The target is a beta/gamma crystallin 'Greek key' domain-containing protein from leotiomyceta.

Target sequence: MQFTNIITASLLANLAMAAPAPIAAPEAVAEPAPLEARAQALIDVWKNSGFLDLKFTGSSNPGTCVNFPSNFNDIISSGKAKPGFRCTIWVDKACAGTGFSFNASPGASSLPSWINDKASSWKCVAA

Starting minibinder: QNLYKEELKFFNMVMSMIEDMIDEVREEEDPKKDIVFIGTLESDKTGNKATVRVERRNGKIFVYLDYNGEKLSIEL

The predicted pose of the binder on its target:
């Protein structure tokens, strides 16, 4: 509660510093437009094997290649597709090269050593 | 266990993700292409959850953050 307000204020300050120097103060904007009709959550990945620790959920249109945020690329150790999907992750950005695939259940509670802590992109398709 | 350090670590991860998503949106060469990036981070250690949406529409960049239920937005 009180801690959250401090985080919110810090977030605004950091975002303002990341912008290339517009002089005007940041403006609050209205509620975001709805997501495109086809975009939805498709993949869960975790920092540790066994679906543990920090979890990232990625949203996209099925069949679209998406890069992981770069600071998250080197820590992924397990993953599950959302129900109804099959997901593939790749070492290189833009879904290049050899990928590793997993489903919603059982998913991949661990990853092969060649991609563990190395995934940089993902794509999911209906299964 | 130092909860303050874990809270700060999660906050810093969210901030880094936002910065990377902003940079990726800015690197898109087609100025007419609208772009949306969406990601959610959750920590089972602290129960923290944050969803970030960074979009470019009509040449303007918008960041939407839901941090533990607290919503904010900014136009860059």
């Amino acid at each position: 509660m009180q801690f959250t307000n401090i985080i919110t204020a810090s977030l605004l300050a950091n975002l303002a510093m990341a912008a290339p120097a517009p002089i005007a103060a940041p403006e609050a904007v209205a509620e975001p437009a709805p997501l495109e009709a086809r975009a939805q959550a498709l993949i869960d990945v975790w920092k540790n094997s066994g679906f543990l620790d920090l979890k990232f959920t990625g949203s996209s249109n099925p069949g679209t290649c998406v890069n992981f945020p770069s600071n998250f690329n080197d820590i992924i150790s397990s993953g599950k597709a959302k129900p109804g999907f099959r997901c593939t992750i790749w070492v290189d950005k833009a879904c290049a090269g050899t990928g590793f695939s997993f489903n919603a259940s059982p998913g991949a509670s661990s990853l092969p050593s060649w991609i563990n802590d190395k995934a940089s992109s993902w794509k999911c398709v209906a299964a | 266990q130092n909860l303050y350090k874990e809270e700060l670590k999660f906050f810093n991860m969210v901030m880094s993700m936002i910065e990377d998503m902003i940079d990726e949106v800015r690197e898109e060469e087609d100025p007419k292409k609208d772009i949306v990036f969406i990601g959610t981070l959750e920590s089972d250690k602290t129960g923290n959850k944050a969803t970030v949406r960074v979009e470019r529409r009509n040449g303007k960049i918008f960041v939407y953050l839901d941090y533990n239920g607290e919503k904010l937005s900014i136009e860059l």

All structures and outcomes here are computed predictions, with no experimental measurement behind them.

Binder Lys45, in a loop, forms a salt bridge with target Asp53. How is K45L predicted to affect recognition? Recognition looks essentially the same, so the starting design remains the reference, the best so far. Leucine makes no steady contact, which suggests that this bridge is dispensable.

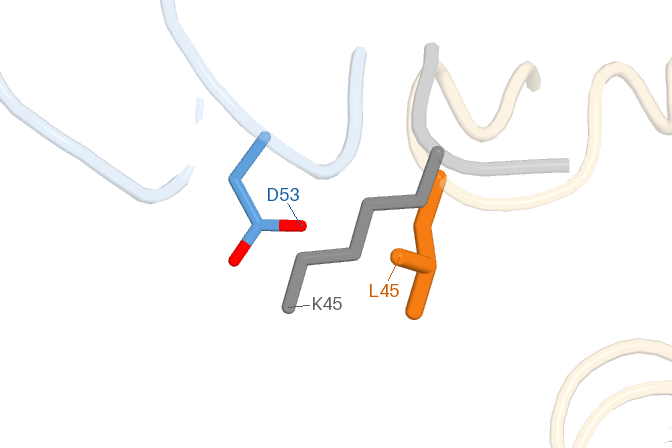
K45L beside target Asp53, with the old side chain gray, the new one orange and target residues blue. Each close-up shows one of several predicted models, with close polar atoms joined by dashes; the discussion ignores those that don't recur across predictions.

Arg57, on the binder's second strand, only grazes target Ala33. Does R57Y leave predicted binding unchanged? Yes, essentially, and the reference stays. Tyrosine rests against target Leu35, but binder Phe11 and Glu42 lose contacts, perhaps offsetting that gain.

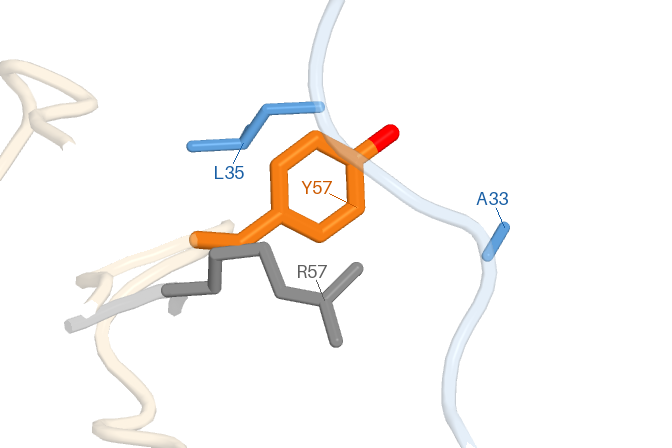
R57Y with target Ala33 and Leu35.

Phe11, on the binder's helix, lies against target Ile7, Ser10 and Leu11, while binder Arg57 brushes Ala33. Would F11Y with R57V be worth keeping? Not especially; predicted binding barely changes. Tyr11 meets target Leu12 instead and Val57 has no steady partner, so one hydrophobic contact may simply replace others.

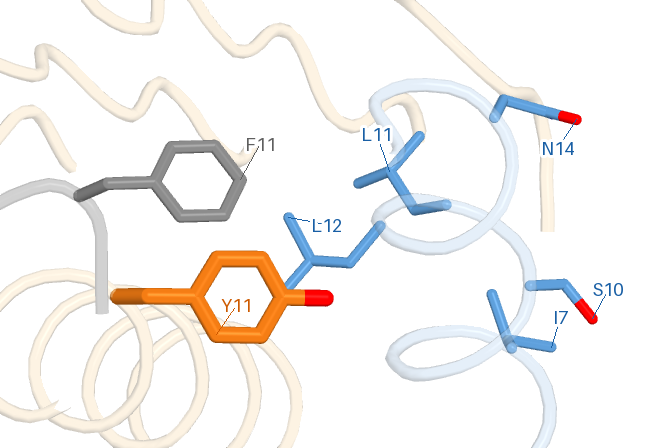
F11Y with target Ile7, Ser10, Leu11, Leu12 and Asn14.

The binder's helical Met17 packs against target Phe56 and Pro69, and its first-strand Glu42 holds target Lys55 through a backbone hydrogen bond and a salt bridge. What verdict would you give M17L with E42R? Very unfavourable; predicted binding falls sharply, and the pair is dropped. No reliable bound arrangement emerges. Arginine may repel Lys55 and branched leucine may fit poorly, but this step cannot separate the two.

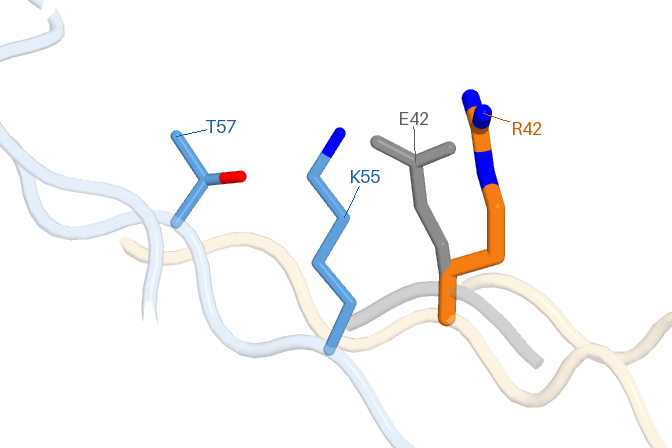
E42R with target Lys55 and Thr57.

Binder Glu55, on the second strand, skims target Pro32, and Ile74, on the fourth, packs against target Leu15 and Pro26. Is E55I with I74K predicted to be enhancing, neutral or detrimental? Strongly enhancing, and this becomes the reference. Lys74 hydrogen-bonds to the backbone of target Leu15 and lies against Leu15 and Ala19, while Ile55 has no steady contact. Either the new bond or the loss of a negative charge could be responsible.

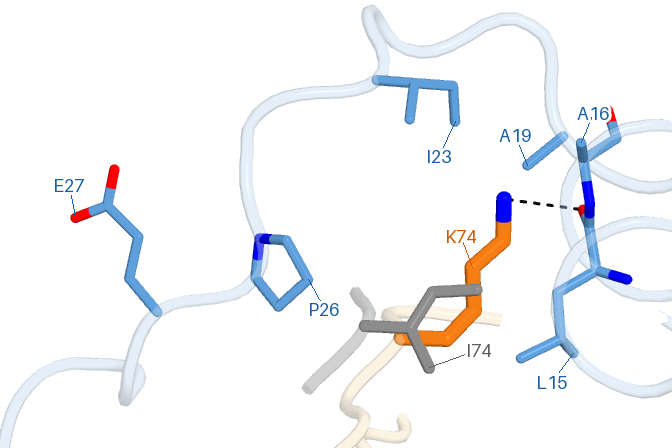
I74K with target Leu15, Ala16, Ala19, Ile23, Pro26 and Glu27.

In the binder's helix, Glu7 touches target Phe3 and Met15 currently has no steady partner. What do E7P and M15Y do to predicted recognition? It suffers, and neither is kept. Neither new residue holds the target, and binder Asp20 loses its hydrogen bond to target Asn71. Proline may disturb the helix, though tyrosine could share the blame.

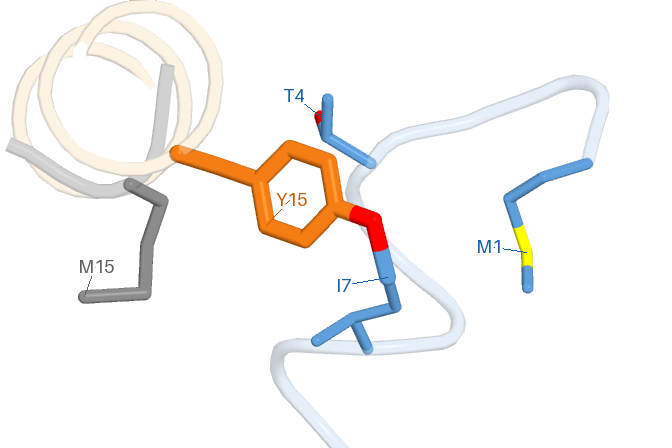
M15Y with target Met1, Thr4 and Ile7.

Leu72, on the binder's fourth strand, sits against target Leu11 and Leu12. Does L72E leave predicted binding unchanged? No, binding goes up, and the reference takes on Glu72. It still packs against Leu12 and adds a hydrogen bond to that residue's backbone, probably helping to secure the target loop.

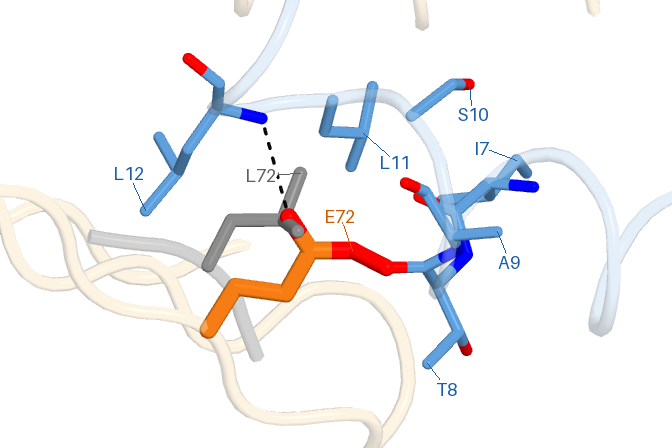
L72E with target Ile7, Thr8, Ala9, Ser10, Leu11 and Leu12.

Binder Phe11 now rests on target Leu11, and Asn58, in a binder loop, has no lasting contact. If F11Y and N58K were adopted, would they be worth keeping? Not especially; predicted binding hardly moves. Tyrosine preserves the packing. Lys58 gains a salt bridge with target Glu31, but the bridge from binder Glu42 to target Lys55 disappears, possibly cancelling the benefit.

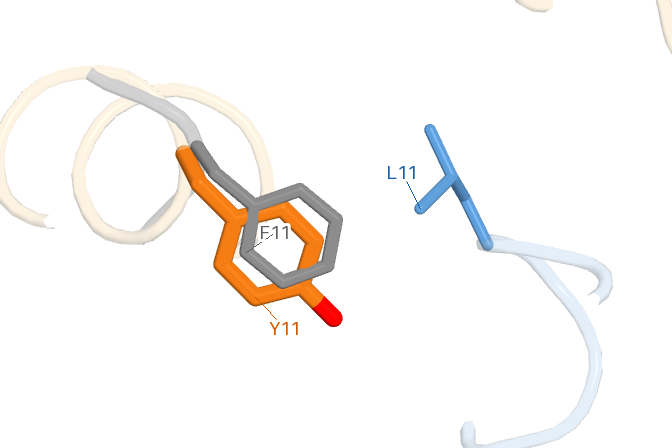
F11Y with target Leu11.

The binder's helical Ser16 touches target Asn71, while its fourth-strand Glu75 has no steady contact. What is the verdict on S16I with E75Q? Neutral; predicted binding is flat, and the reference stands. Ile16 still touches Asn71 and Gln75 stays free, so neither appears to add anything.

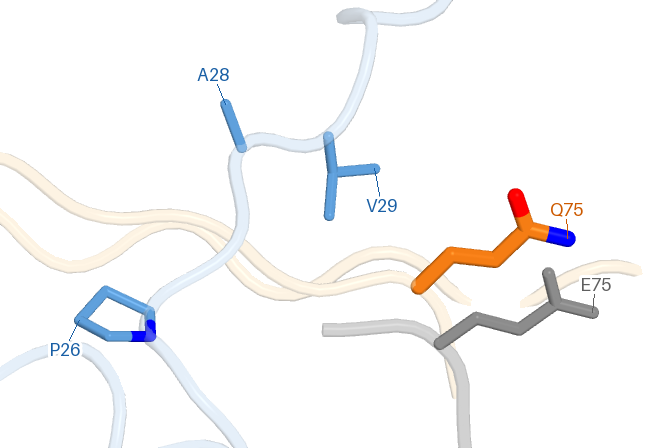
E75Q with target Pro26, Ala28 and Val29.

Asp44, in a binder loop, hydrogen-bonds to the backbone of target Asp53 despite their like charges, and binder Arg57 packs against target Ala33. How would you classify D44E with R57D for predicted affinity? Detrimental, so both are discarded. Glu44 keeps the hydrogen bond and Asp57 meets target Leu35, but the binder shifts, losing contacts with target Val66 and Pro69. An acid near target Glu31 and Glu36 may be unwelcome, although neither substitution is tested alone.

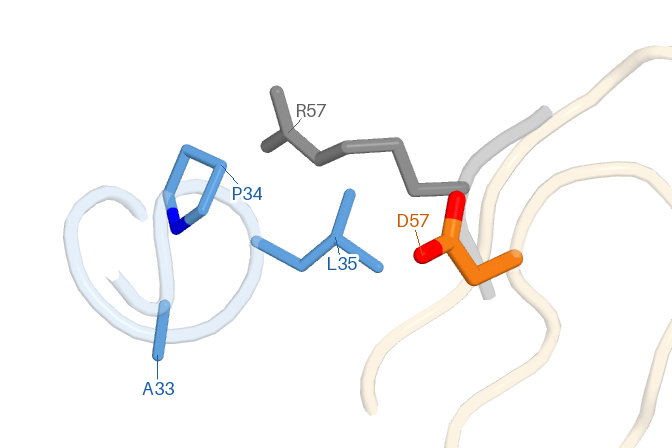
R57D with target Ala33, Pro34 and Leu35.

On the binder's first strand, Thr40 pairs backbone to backbone with target Thr57, and Leu41 nestles among target Leu54, Phe56 and Phe72. How do T40W and L41Y affect predicted recognition? It suffers badly, and the reference is retained. The model finds no dependable way to seat the binder. One or both large rings probably crowd the paired strands and the adjoining hydrophobic patch.

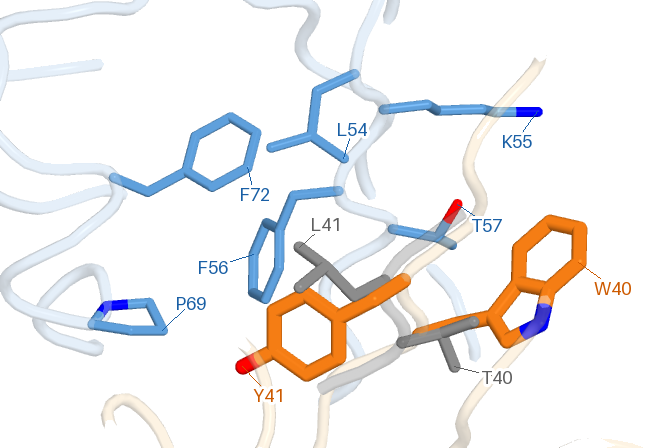
L41Y and T40W with target Leu54, Lys55, Phe56, Thr57, Pro69 and Phe72.

Binder Ser16 still lies against target Asn71. Does S16I alone leave predicted binding unchanged? Yes, about unchanged, and serine stays. Isoleucine touches the same residue, whose polar side chain presumably offers little reward for added hydrophobic bulk.

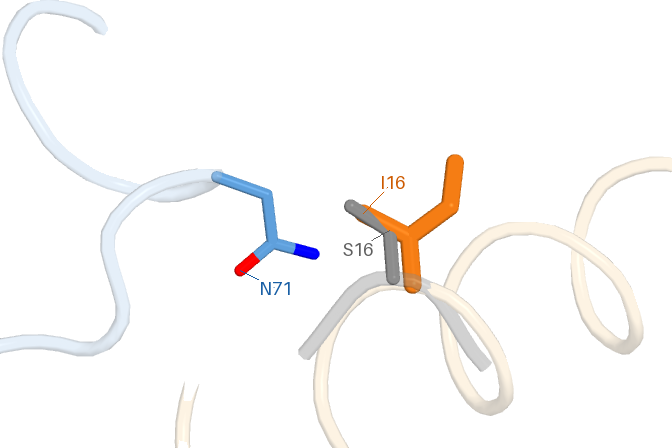
S16I with target Asn71.

Binder Ile55 makes only glancing contact with target Ala33 and Glu36. Would the reversion I55E be worth keeping? No, predicted binding declines steeply. Glutamate finds no steady partner, and the binder shifts, its helix losing contacts with target Pro69 and Asn71. Position 55 therefore seems to account for much of the earlier gain with I74K. Direct contacts do not explain this; repulsion from target Glu36 is one possibility.

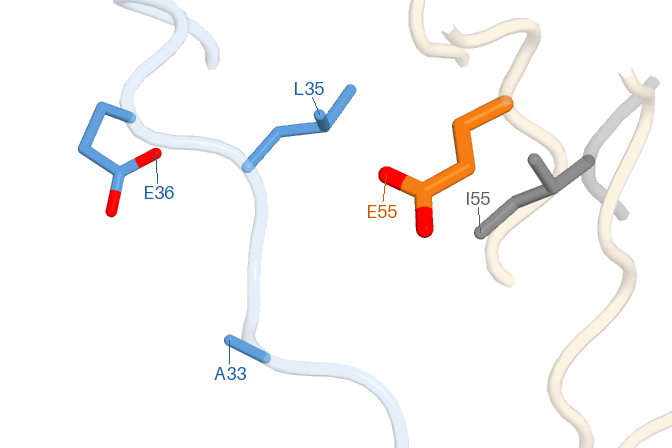
I55E with target Ala33, Leu35 and Glu36.

Asp20, on the binder's helix, hydrogen-bonds to target Ser70 and the backbone of Asn71. What verdict would you give D20E? Favourable; predicted binding goes up, making this the reference. Glu20 packs against both residues without those hydrogen bonds. Its extra length may fit the start of the target's short helix better, though the contacts alone do not account for the gain.

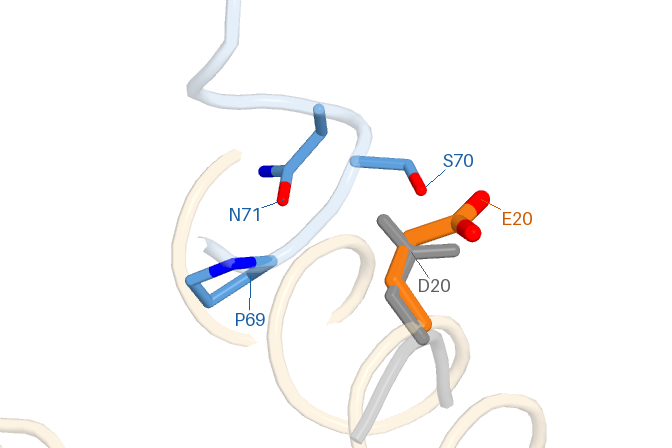
D20E with target Pro69, Ser70 and Asn71.

The binder's helical Glu24 hydrogen-bonds to target Asn67 and forms a salt bridge with Lys93, while binder Ile55 grazes target Glu36. Is E24Q with I55E predicted to be enhancing, neutral or detrimental? Severely detrimental, and both are rejected. The binder shifts, with Gln24 meeting target Val66 and the Asn67 backbone, and Glu55 meeting Leu35. Glu55 has already proved costly in the models, so this step cannot show what the lost Lys93 bridge contributes.

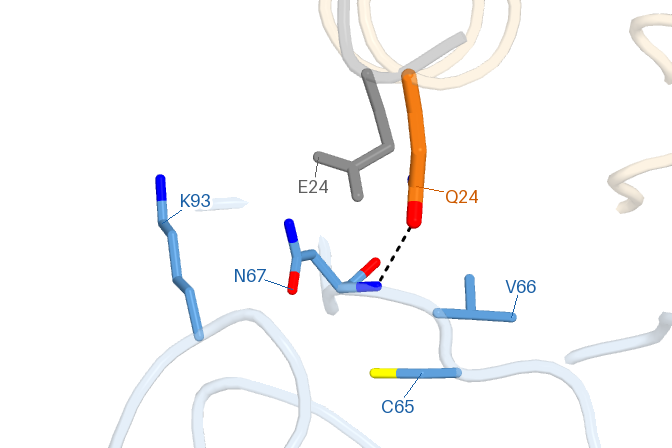
E24Q with target Cys65, Val66, Asn67 and Lys93.

With binder Glu24 still engaging target Asn67 and Lys93, what does E24Q alone do to predicted recognition? Recognition suffers greatly, so glutamate stays. Gln24 hydrogen-bonds to the backbones of target Cys65 and Asn67, but the Lys93 bridge is gone and the binder slips away from Pro69. The negative charge apparently anchors the helix in a way that neutral hydrogen bonds cannot.

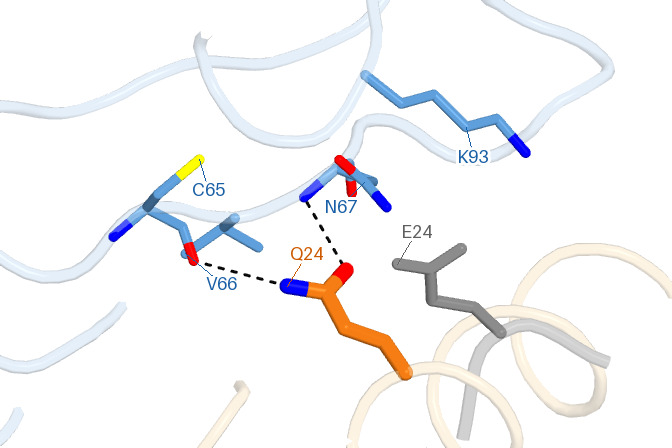
E24Q alone with target Cys65, Val66, Asn67 and Lys93.

In the reference carrying Glu20, binder Ile55 just brushes target Glu36. Does I55E leave predicted binding unchanged here? No, binding goes far down, and isoleucine is retained. Glu55 merely skims target Pro32, while salt bridges to target Lys55 and Asp53 vanish. The effect again looks indirect: isoleucine may steady the binder's sheet, or spare it a charge near acidic target residues.

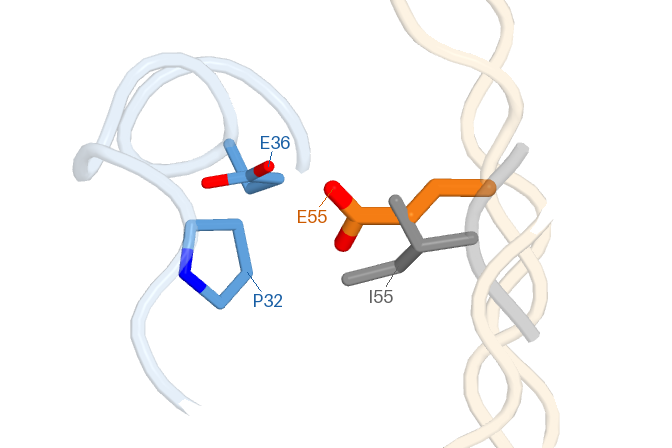
I55E with target Pro32 and Glu36.

Binder Arg57 now hydrogen-bonds to the backbone of target Glu31 and packs against Pro32 and Ala33. Would R57V be worth keeping? Not especially; predicted binding barely changes, and arginine stays. Valine retains only the Pro32 contact, suggesting that the others contribute little.

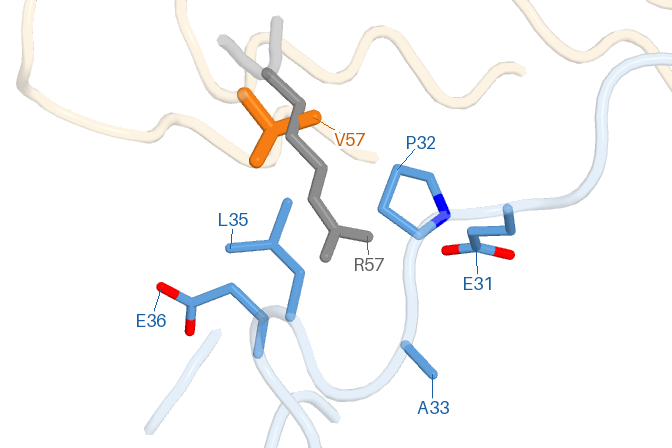
R57V with target Glu31, Pro32, Ala33, Leu35 and Glu36.

The best design overall carries D20E, E55I, L72E and I74K. It is predicted to bind far better than the start, with a confidently modelled interface.

Final minibinder: QNLYKEELKFFNMVMSMIEEMIDEVREEEDPKKDIVFIGTLESDKTGNKATVRVIRRNGKIFVYLDYNGEKESKEL

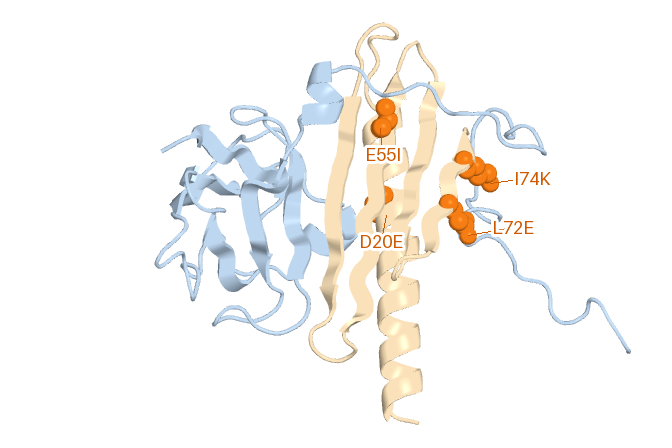
The whole final complex, with the target pale blue, the binder pale orange and side chains that differ from the start as orange spheres.

For this target, the predictions favour a binder strand whose backbone pairs with target Lys55 and Thr57 through binder Glu42 and Thr40. Beside it, the hydrophobic binder residues Leu41 and Met17 cover the patch formed by target Leu54, Phe56, Pro69 and Phe72. The binder's helix does best with a negative charge at position 24, facing target Lys93, and with glutamate rather than aspartate at 20, against target Ser70 and Asn71. Binder position 55 strongly prefers isoleucine to glutamate despite scarcely touching the target. Binder Glu72 and Lys74 hydrogen-bond to the target backbone around Leu12, although only Glu72 shows a benefit on its own. Binder positions 16, 45 and 57 tolerate the uncharged replacements tried.

The predictions argue most clearly against neutralising binder position 24 or placing glutamate at 55. On the weaker evidence of paired substitutions, they also discourage large aromatics at 40 and 41, leucine at 17 with arginine at 42, proline at 7 with tyrosine at 15, and glutamate at 44 with aspartate at 57.